# An antibody against the strand and lysines of a PASTA domain

A lysine projects from a strand of the target, a PASTA domain-containing protein from an unclassified Streptomyces, and meets acidic side chains from the heavy chain of an antibody Fv. The structures and binding effects described here all come from computation, not from experiment.

Target sequence: SATAVEGHRDGDKTKTIETTACTEPEESYDDSTKIRVPDFQFKYLSSVKSCLQAAGWKVKIKYEDENTYGQGTVMEQFPAADTDVDPKDMPQIQLGVSTGNPS

Starting antibody: VH: EVQLVESGGGLIQPGGSLRLSCSASEFTLSKYGMTWVRQAPGKGLEWVSIIYYDGDTYYADSVKGRFSISRDDSRNTLYLQMNSLRAEDTAVYYCARDSNGPGISDPNPGLEIWGQGTMVTVSS VL: QSALTQPPSASGSPGQSVTISCTGTRSDIGGNMLVSWYQQHPGKAPKLIISEDSKRPSGVPARFSGSKSGNRASLTVSGLQTEDEADYYCSSYDVKRDTLVFGTGTKVTVL

Predicted complex (target, then binder):
């Protein structure tokens, strides 16, 4: 029989990001040739992946245990939100994503 | 059509070395995660190794330190260098492309495109 | 290396349904790692038939369906046909080991 994982928390699939956050990112305040990295924190991974894919941005995903926000929630990102980056030489976006399981 | 073709299998003695090749057609191999999976005769599937688009590599514990995954972008070819071969390495070896799109390194993929396999037999 | 647990065999008559279980741990299926299912006919390479727990790749008949609850995933083959006789494997990523793991395999026989 199936065994539920104790303390598991499902994430909120309605926590989405618009794909235009990635395809039409905000311009850097200091350098009009650069853009500001969008804020992916607390958004559901499938939505974030769609955003990144629409812009052709490269991504690396790692999974981490936590059960406050729940399974599939983006917990961390690198570069941080609002970091200025060169859109012609985008860094790989790195995401830490919740498993929904307690630490 | 999108294809993967493995080659380089054969009969080798224990302790020997062998390099497998996996040629990709109609897609750029280096933009995708690429995986080796093996299947011993009459047995199930066993994951061996992956190289992600960014060059990061991971190995099953059973092959760590003995096998090395790599690719040659100019030849659009994936390799598996197998050293210190043992009888338990006897299997059909498949290469596969993961279901991540280009430029995505997510360890949680399916394996959407498979080659037909190449047989490695390690026997005295 | 760990494996996801599947029944070794399952059978049904043409037109009936067969359901195959795939049981994992908290570090793989139970951690909501996505489950894939593969069909393998004798002498052939595996073919992906379900990805992301329940998605059918293009060309896979609608009679194949997948589901997942807790640490257990299921593949259902409805309207069973003779060509469905094959070995079936599930797979998931294991966060603790940083490996992809396959199930032990299920031979489906069409009676």
């Amino acid at each position: 029989s199936a065994t539920a994982v104790e303390g598991h928390r499902d994430g909120d699939k309605t926590k989405t990001i618009e794909t235009t956050a990635c395809t039409e990112p905000e311009e850097s305040y200091d350098d009009s040739t650069k853009i500001r990295v969008p804020d992916f924190q607390f958004k559901y991974l499938s939505s974030v992946k769609s955003c990144l894919q629409a812009a052709g941005w490269k991504v690396k995903i790692k999974y981490e245990d936590e059960n406050t926000y729940g399974q599939g929630t983006v917990m961390e990102q690198f570069p941080a939100a609002d970091t200025d980056v060169d859109p012609k030489d985008m860094p790989q976006i790195q995401l830490g994503v919740s498993t929904g399981n307690p630490s | 059509e999108v294809q993967l073709v493995e080659s380089g299998g054969g009969l080798i003695q224990p302790g020997g070395s062998l390099r497998l090749s996996c040629s990709a057609s109609e897609f750029t191999l280096s933009k995708y995660g690429m995986t080796w999976v093996r299947q011993a005769p009459g047995k199930g599937l066993e994951w061996v190794s992956i190289i992600y688009y960014d060059g990061d590599t991971y190995y099953a514990d059973s092959v760590k330190g003995r096998f090395s995954i790599s690719r040659d972008d100019s030849r659009n070819t994936l390799y598996l260098q197998m050293n210190s071969l043992r009888a338990e390495d006897t299997a059909v070896y498949y290469c596969a492309r993961d279901s991540n799109g280009p430029g995505i390194s997510d360890p949680n993929p399916g394996l959407e495109i498979w080659g037909q396999g190449t047989m490695v037999t390690v026997s005295s | 290396q760990s494996a996801l647990t599947q029944p070794p065999s399952a059978s049904g008559s043409p037109g009936q349904s067969v359901t195959i279980s795939c049981t994992g741990t908290r570090s793989d299926i139970g951690g909501n790692m996505l489950v894939s299912w593969y069909q393998q006919h004798p002498g052939k390479a595996p073919k992906l038939i379900i990805s992301e727990d329940s998605k059918r790749p293009s060309g896979v008949p609608a009679r194949f369906s997948g589901s997942k609850s807790g640490n257990r995933a299921s593949l259902t083959v409805s309207g069973l046909q003779t060509e469905d006789e094959a070995d079936y494997y599930c797979s998931s990523y294991d966060v603790k080991r940083d490996t992809l793991v396959f199930g032990t395999g299920t031979k489906v026989t069409v009676l």

Numbering is sequential along each chain, with antibody residues marked VH or VL. The lysine is target K60, and it faces CDR-H2. CDR-H3 runs along the same strand to target Y63, while VL reaches nearby loops and the target's N-terminus. Each design is compared with the parent sequence, the best one so far.

## Where the heavy chain meets the strand

The first design is VH S105T, in CDR-H3. The serine pairs its backbone with target V59 and I61, and both rests against and hydrogen-bonds to target K60. Predicted affinity is essentially unchanged, and the parent sequence stays. Threonine keeps the backbone pairing and packing but drops the bond to K60, which suggests that this bond is dispensable.

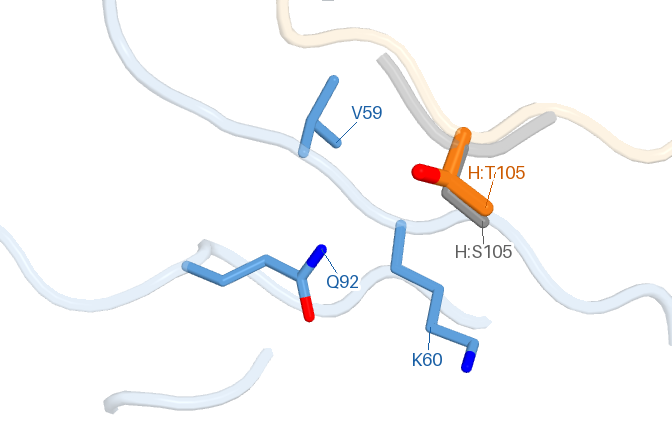
VH S105T with target V59, K60 and Q92; in the close-ups, old side chains are gray, new ones orange and target residues blue. Here and below, any dashes link polar atoms that lie close in one sampled model; a bond that most other predictions lack is treated as absent in the text.

Next door, VH D106T replaces an aspartate that forms a salt bridge with target K49 on a helix, lies against I61 and hydrogen-bonds to Y63. Predicted affinity falls steeply. No reliable bound arrangement emerges, so the new contacts are unknown, but a short, neutral threonine could not supply that salt bridge.

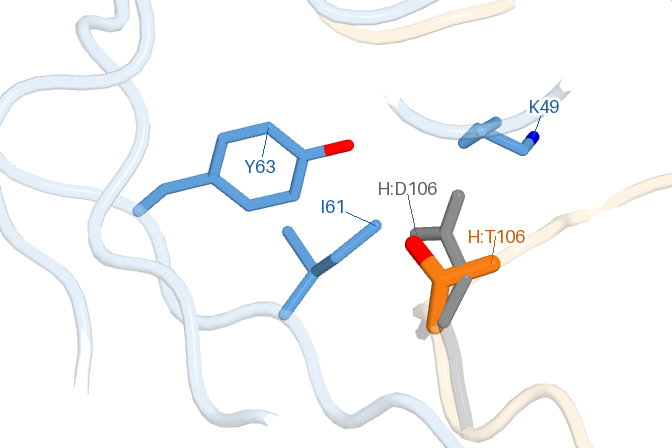
VH D106T with target K49, I61 and Y63.

VH D54Q+G103V alters both loops. The aspartate in CDR-H2 bridges to target K60 and hydrogen-bonds to Q92, while the glycine pairs its backbone with target V59. The combination is predicted to weaken binding greatly. Valine keeps the pairing and adds contact with target G56, W57 and K58, but glutamine merely leans on Q92. The added packing may be poor compensation for a lost charge pair, though the replacements are not tested separately.

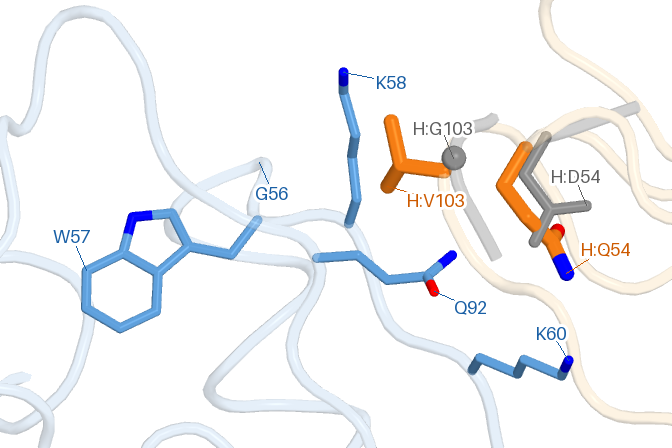
VH D54Q+G103V with target G56, W57, K58, K60 and Q92.

VH Y53W+S105N revisits the serine and also replaces a tyrosine that lies against target K58 and hydrogen-bonds to Q92. This design is predicted to destabilize the complex. Tryptophan touches both residues without the hydrogen bond, and asparagine preserves the strand pairing. VH D54 also loses its salt bridge to target K60, a possible indirect cost of either replacement.

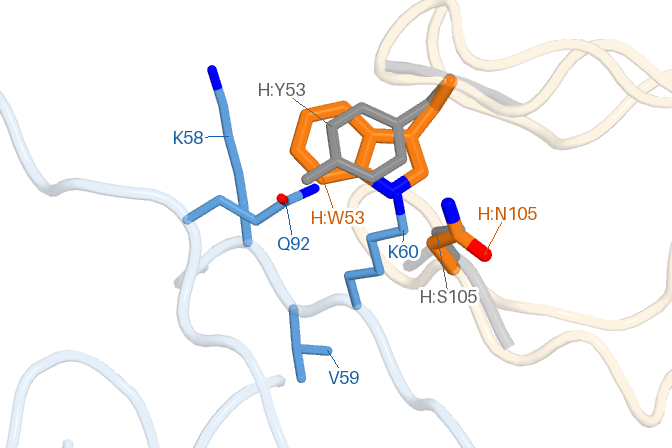
VH Y53W+S105N with target K58, V59, K60 and Q92.

## Around the helix and the target's lysines

In VH G101D + VL D98E, neither original residue has a steady contact with the target. Predicted affinity rises, and this design becomes the parent sequence. VH D101 hydrogen-bonds to and sits against target Q53 on the helix, while VL E98 grazes target K62. The new polar contact is a plausible explanation, as is extra negative charge near a lysine-rich surface, but the gain belongs to the pair.

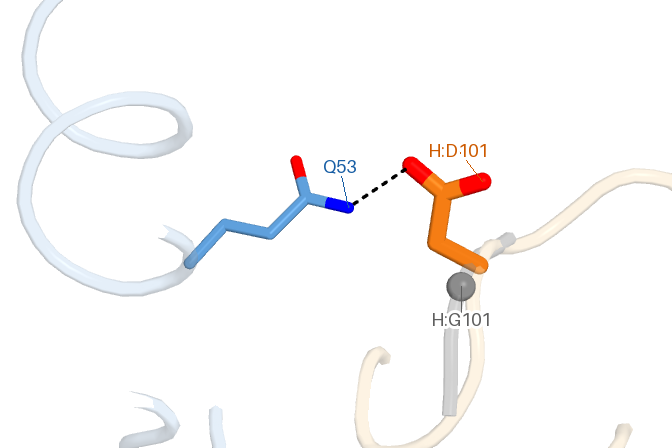
VH G101D with target Q53.

VH I104L+D106E reshapes the isoleucine resting on target V59 and lengthens the aspartate that engages target K49, I61 and Y63. Together they are predicted to weaken binding. Both new residues keep those partners, including the salt bridge, but VH N108 slips off target Y63 and VH S105 loses its bond to target K60. Even conservative replacements can apparently disturb the fit of a loop.

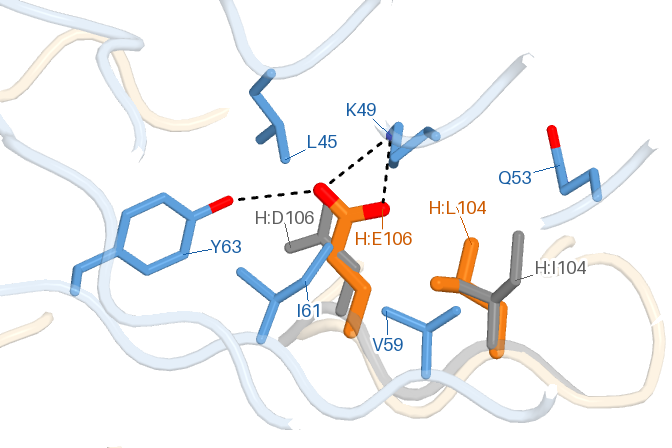
VH I104L+D106E with target L45, K49, Q53, V59, I61 and Y63.

VH D54S+D106G replaces the aspartates paired with target K60 and K49, respectively. A large drop in predicted affinity follows. The modelled placement is too uncertain to describe, which would fit the removal of charged anchors from both loops.

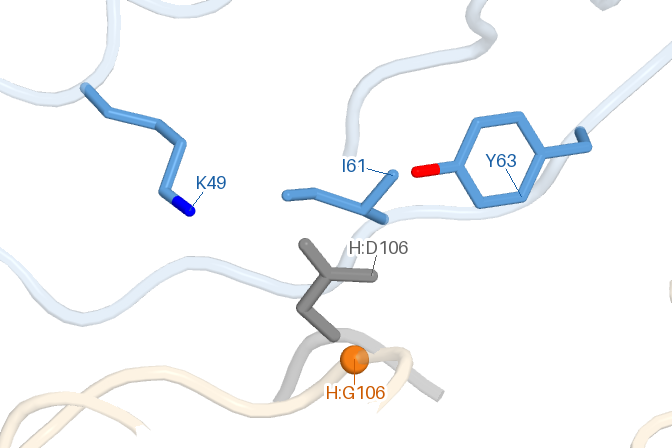
VH D106G with target K49, I61 and Y63.

VH K31D reverses a charge in CDR-H1, where the lysine makes no lasting target contact. The change is predicted to leave binding about where it was, and it is not kept. Aspartate finds no partner either, so added negative charge alone does not seem to be enough.

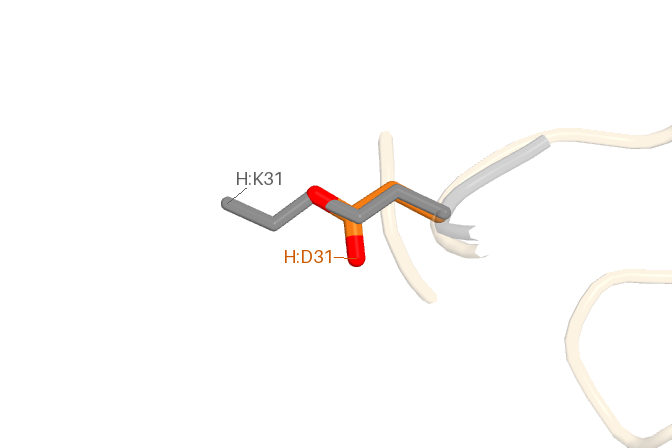
VH K31D, with no target residue near enough to draw.

VH D106Q puts a neutral amide in place of the carboxylate that meets target K49, I61 and Y63. It is predicted to destabilize the complex severely. Glutamine still hydrogen-bonds to K49 and Y63 and touches I61, but the salt bridge is gone and VH N108 leaves Y63. Alongside the threonine result, this suggests that charge is central here.

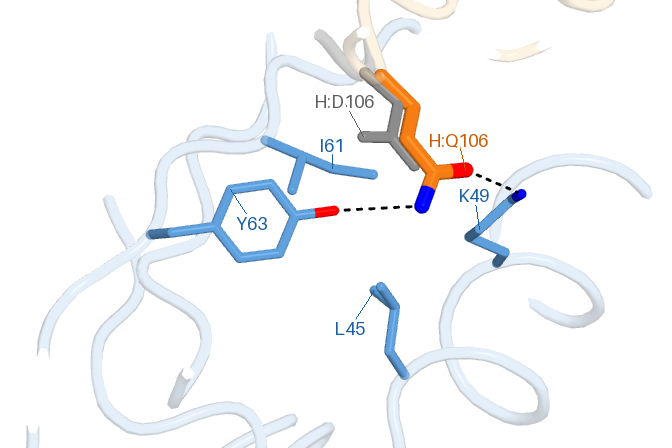
VH D106Q with target L45, K49, I61 and Y63.

## CDR-H2 and the neighboring strand contacts

VH Y58G removes a tyrosine that only brushes target K60 and K62. Predicted affinity falls. Glycine makes no steady contact, and so little direct contact is lost that the ring may instead serve to support CDR-H2.

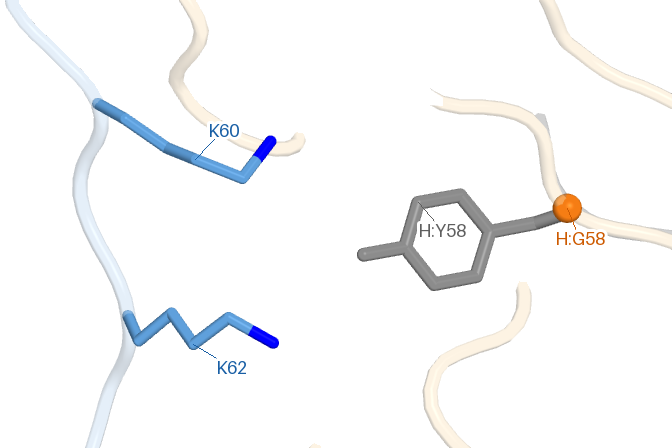
VH Y58G with target K60 and K62.

VH S105W+N108Y introduces aromatic rings at the strand-pairing serine and at an asparagine that lies against target Y63. The pair is predicted to weaken binding sharply. Tryptophan retains the backbone bonds and packs against target K60 and I61, but tyrosine fails to hold any contact. The loop may accommodate this much bulk poorly.

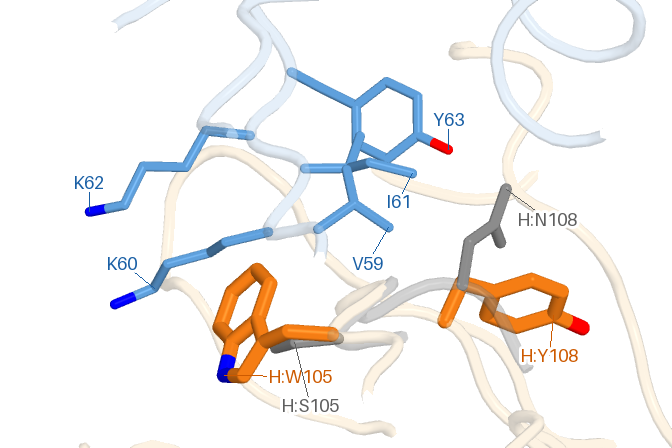
VH S105W+N108Y with target V59, K60, I61, K62 and Y63.

VH D56Q changes the other CDR-H2 aspartate that forms a salt bridge with target K60. Here predicted affinity falls a long way. Glutamine offers the lysine only a hydrogen bond, and VH D54 loses its own bridge too. The aspartates may work together to hold K60 in position.

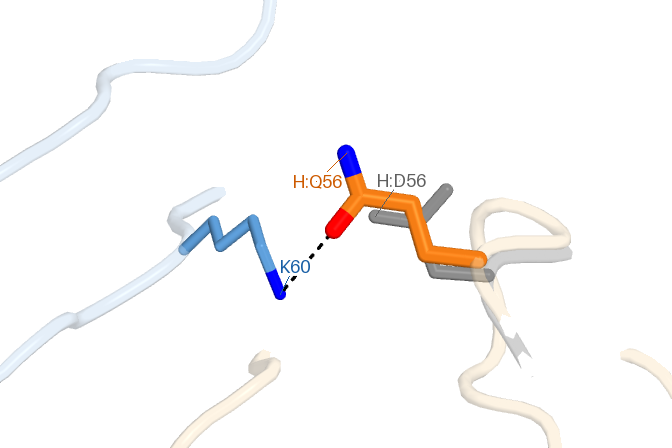
VH D56Q with target K60.

VH D54T, on its own, replaces the aspartate linked to target K60 and Q92. The design is predicted to destabilize the complex. Threonine makes only glancing contact with Q92 and none with K60, supporting the inference that this position needs its carboxylate.

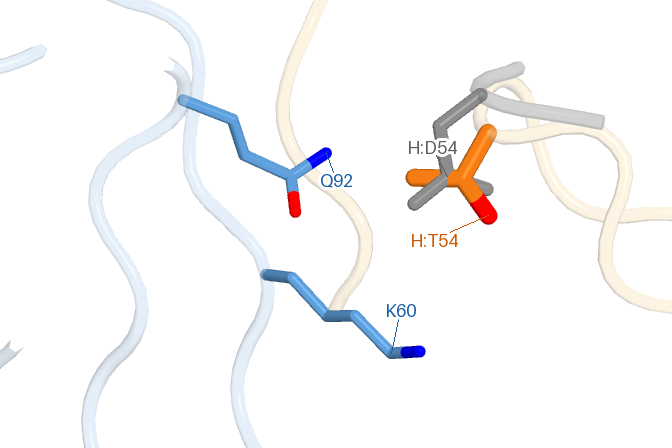
VH D54T with target K60 and Q92.

VH D56G strips away the side chain that this position presents to target K60. It is predicted to weaken binding substantially. Glycine has no steady partner, and the bond from VH S105 to K60 also disappears. With glutamine and glycine faring similarly, the missing charge is the likeliest common cause.

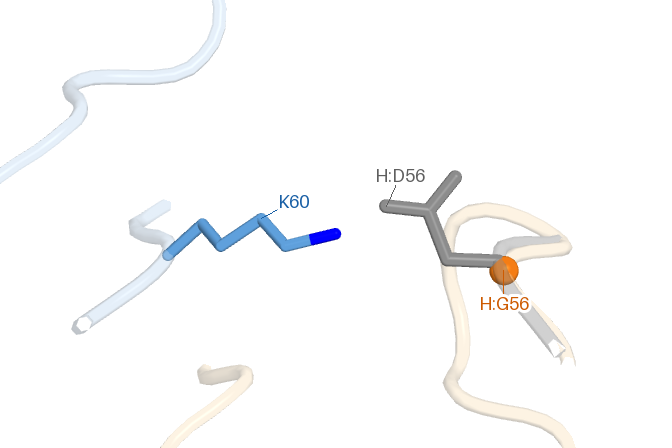
VH D56G with target K60.

VH D54H+S105Y places rings at an aspartate and a serine that both contact target K60. Predicted affinity drops heavily. Histidine scarcely reaches target K60 or Q92, whereas tyrosine keeps the strand pairing and rests on K60. The lost salt bridge probably contributes, and tyrosine's bulk may add to the cost.

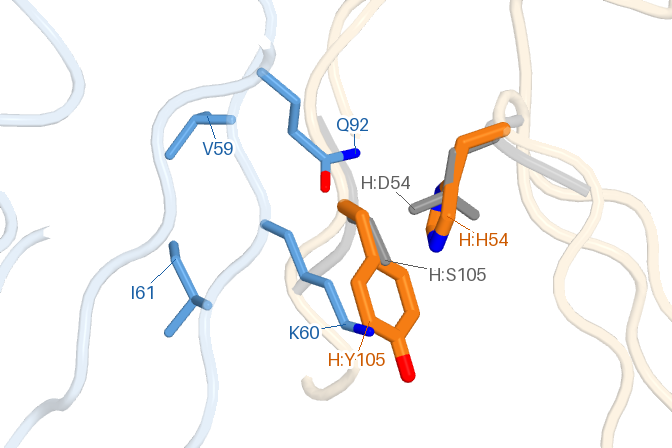
VH D54H+S105Y with target V59, K60, I61 and Q92.

## The flanks of CDR-H3 and the target's tyrosine

VH P109L replaces a CDR-H3 proline with no steady target contact. It is predicted to strengthen binding and joins the parent sequence. Leucine makes no steady contact either, and VH S105 gives up its hydrogen bond to target K60. The contacts do not explain the gain, although releasing proline's backbone constraint could let the loop settle differently.

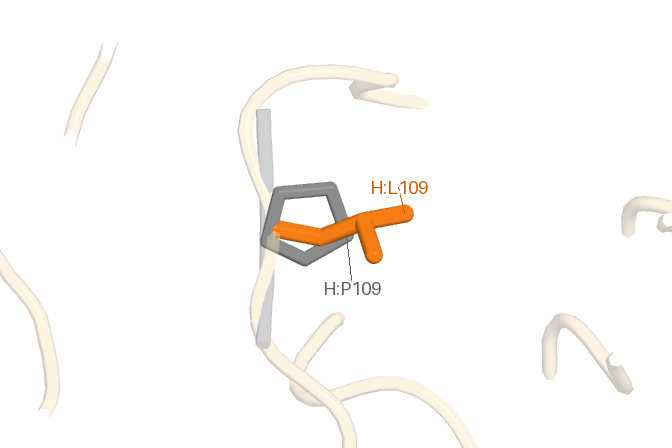
VH P109L, with no target residue near enough to draw.

VH S99T + VL L34Q changes residues in CDR-H3 and CDR-L1, neither in regular contact with the target. The pair is predicted to stabilize the complex, and both replacements are carried forward. Neither gains a target partner, though VL R72 now lies against target S1. An indirect effect on loop positioning is possible, but the cause is unclear.

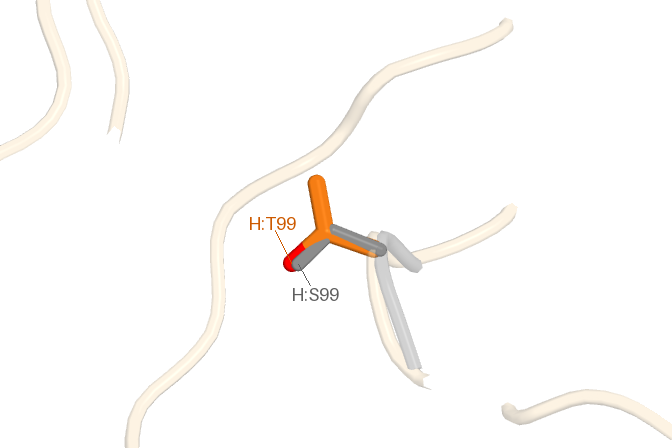
VH S99T, with no target residue near enough to draw.

VH P107E+N108S replaces adjacent residues that both rest on target Y63. Predicted affinity falls markedly. Glutamate hydrogen-bonds to Y63, but serine makes no steady contact, VH D106 loses its bond to Y63, and VL N32 loses its bonds to target H8 and T99. A new polar contact seems a poor trade for packing around the ring.

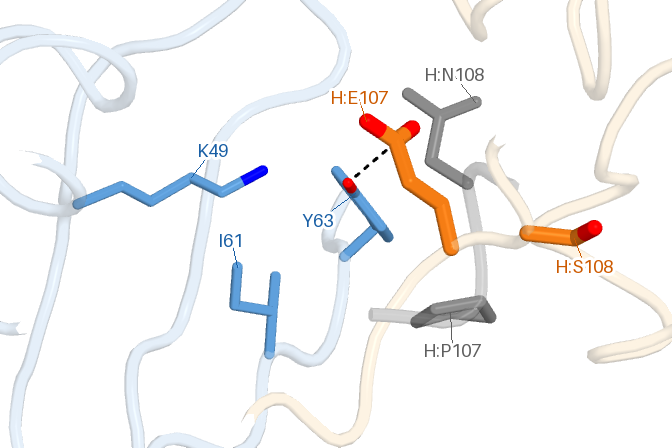
VH P107E+N108S with target K49, I61 and Y63.

## The assembled interface

The best design overall carries VH S99T+G101D+P109L and VL L34Q+D98E. It is predicted to bind far more strongly than the starting antibody, and its interface is modelled with confidence.

Final antibody: VH: EVQLVESGGGLIQPGGSLRLSCSASEFTLSKYGMTWVRQAPGKGLEWVSIIYYDGDTYYADSVKGRFSISRDDSRNTLYLQMNSLRAEDTAVYYCARDTNDPGISDPNLGLEIWGQGTMVTVSS VL: QSALTQPPSASGSPGQSVTISCTGTRSDIGGNMQVSWYQQHPGKAPKLIISEDSKRPSGVPARFSGSKSGNRASLTVSGLQTEDEADYYCSSYDVKRETLVFGTGTKVTVL

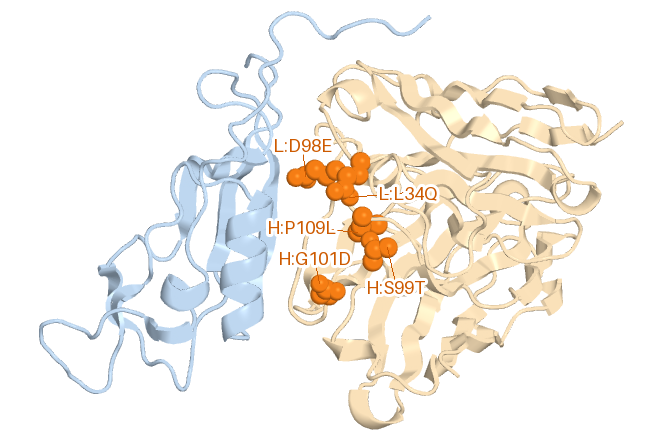
The final complex, with the target pale blue, the antibody pale orange and side chains that differ from the start shown as orange spheres.

## What this target wants from a binder

The predictions favor carboxylates placed directly against the target's lysines: VH D54 and D56 at K60, and VH D106 at K49. Every design that neutralizes one has lower predicted affinity. Glutamate at VH 106 keeps the salt bridge but, tested only with VH I104L, does not match the parent sequence.

Along the target strand, the favored arrangement pairs the backbone of VH G103 and S105 with V59 and I61, with hydrophobic VH I104 against V59. Serine or threonine suits VH 105, while larger residues there appear only in unfavorable combinations. Target Y63 is best left surrounded by VH P107 and N108 and VL M33 and V95, and the tyrosines VH Y53 and Y58 are worth retaining.

The predicted gains come from positions that initially lack steady contacts: an aspartate reaching target Q53, introduced together with VL D98E, and replacements that probably act indirectly. The predictions therefore favor exploring these margins while avoiding lost charges, added bulk or disrupted packing at the center.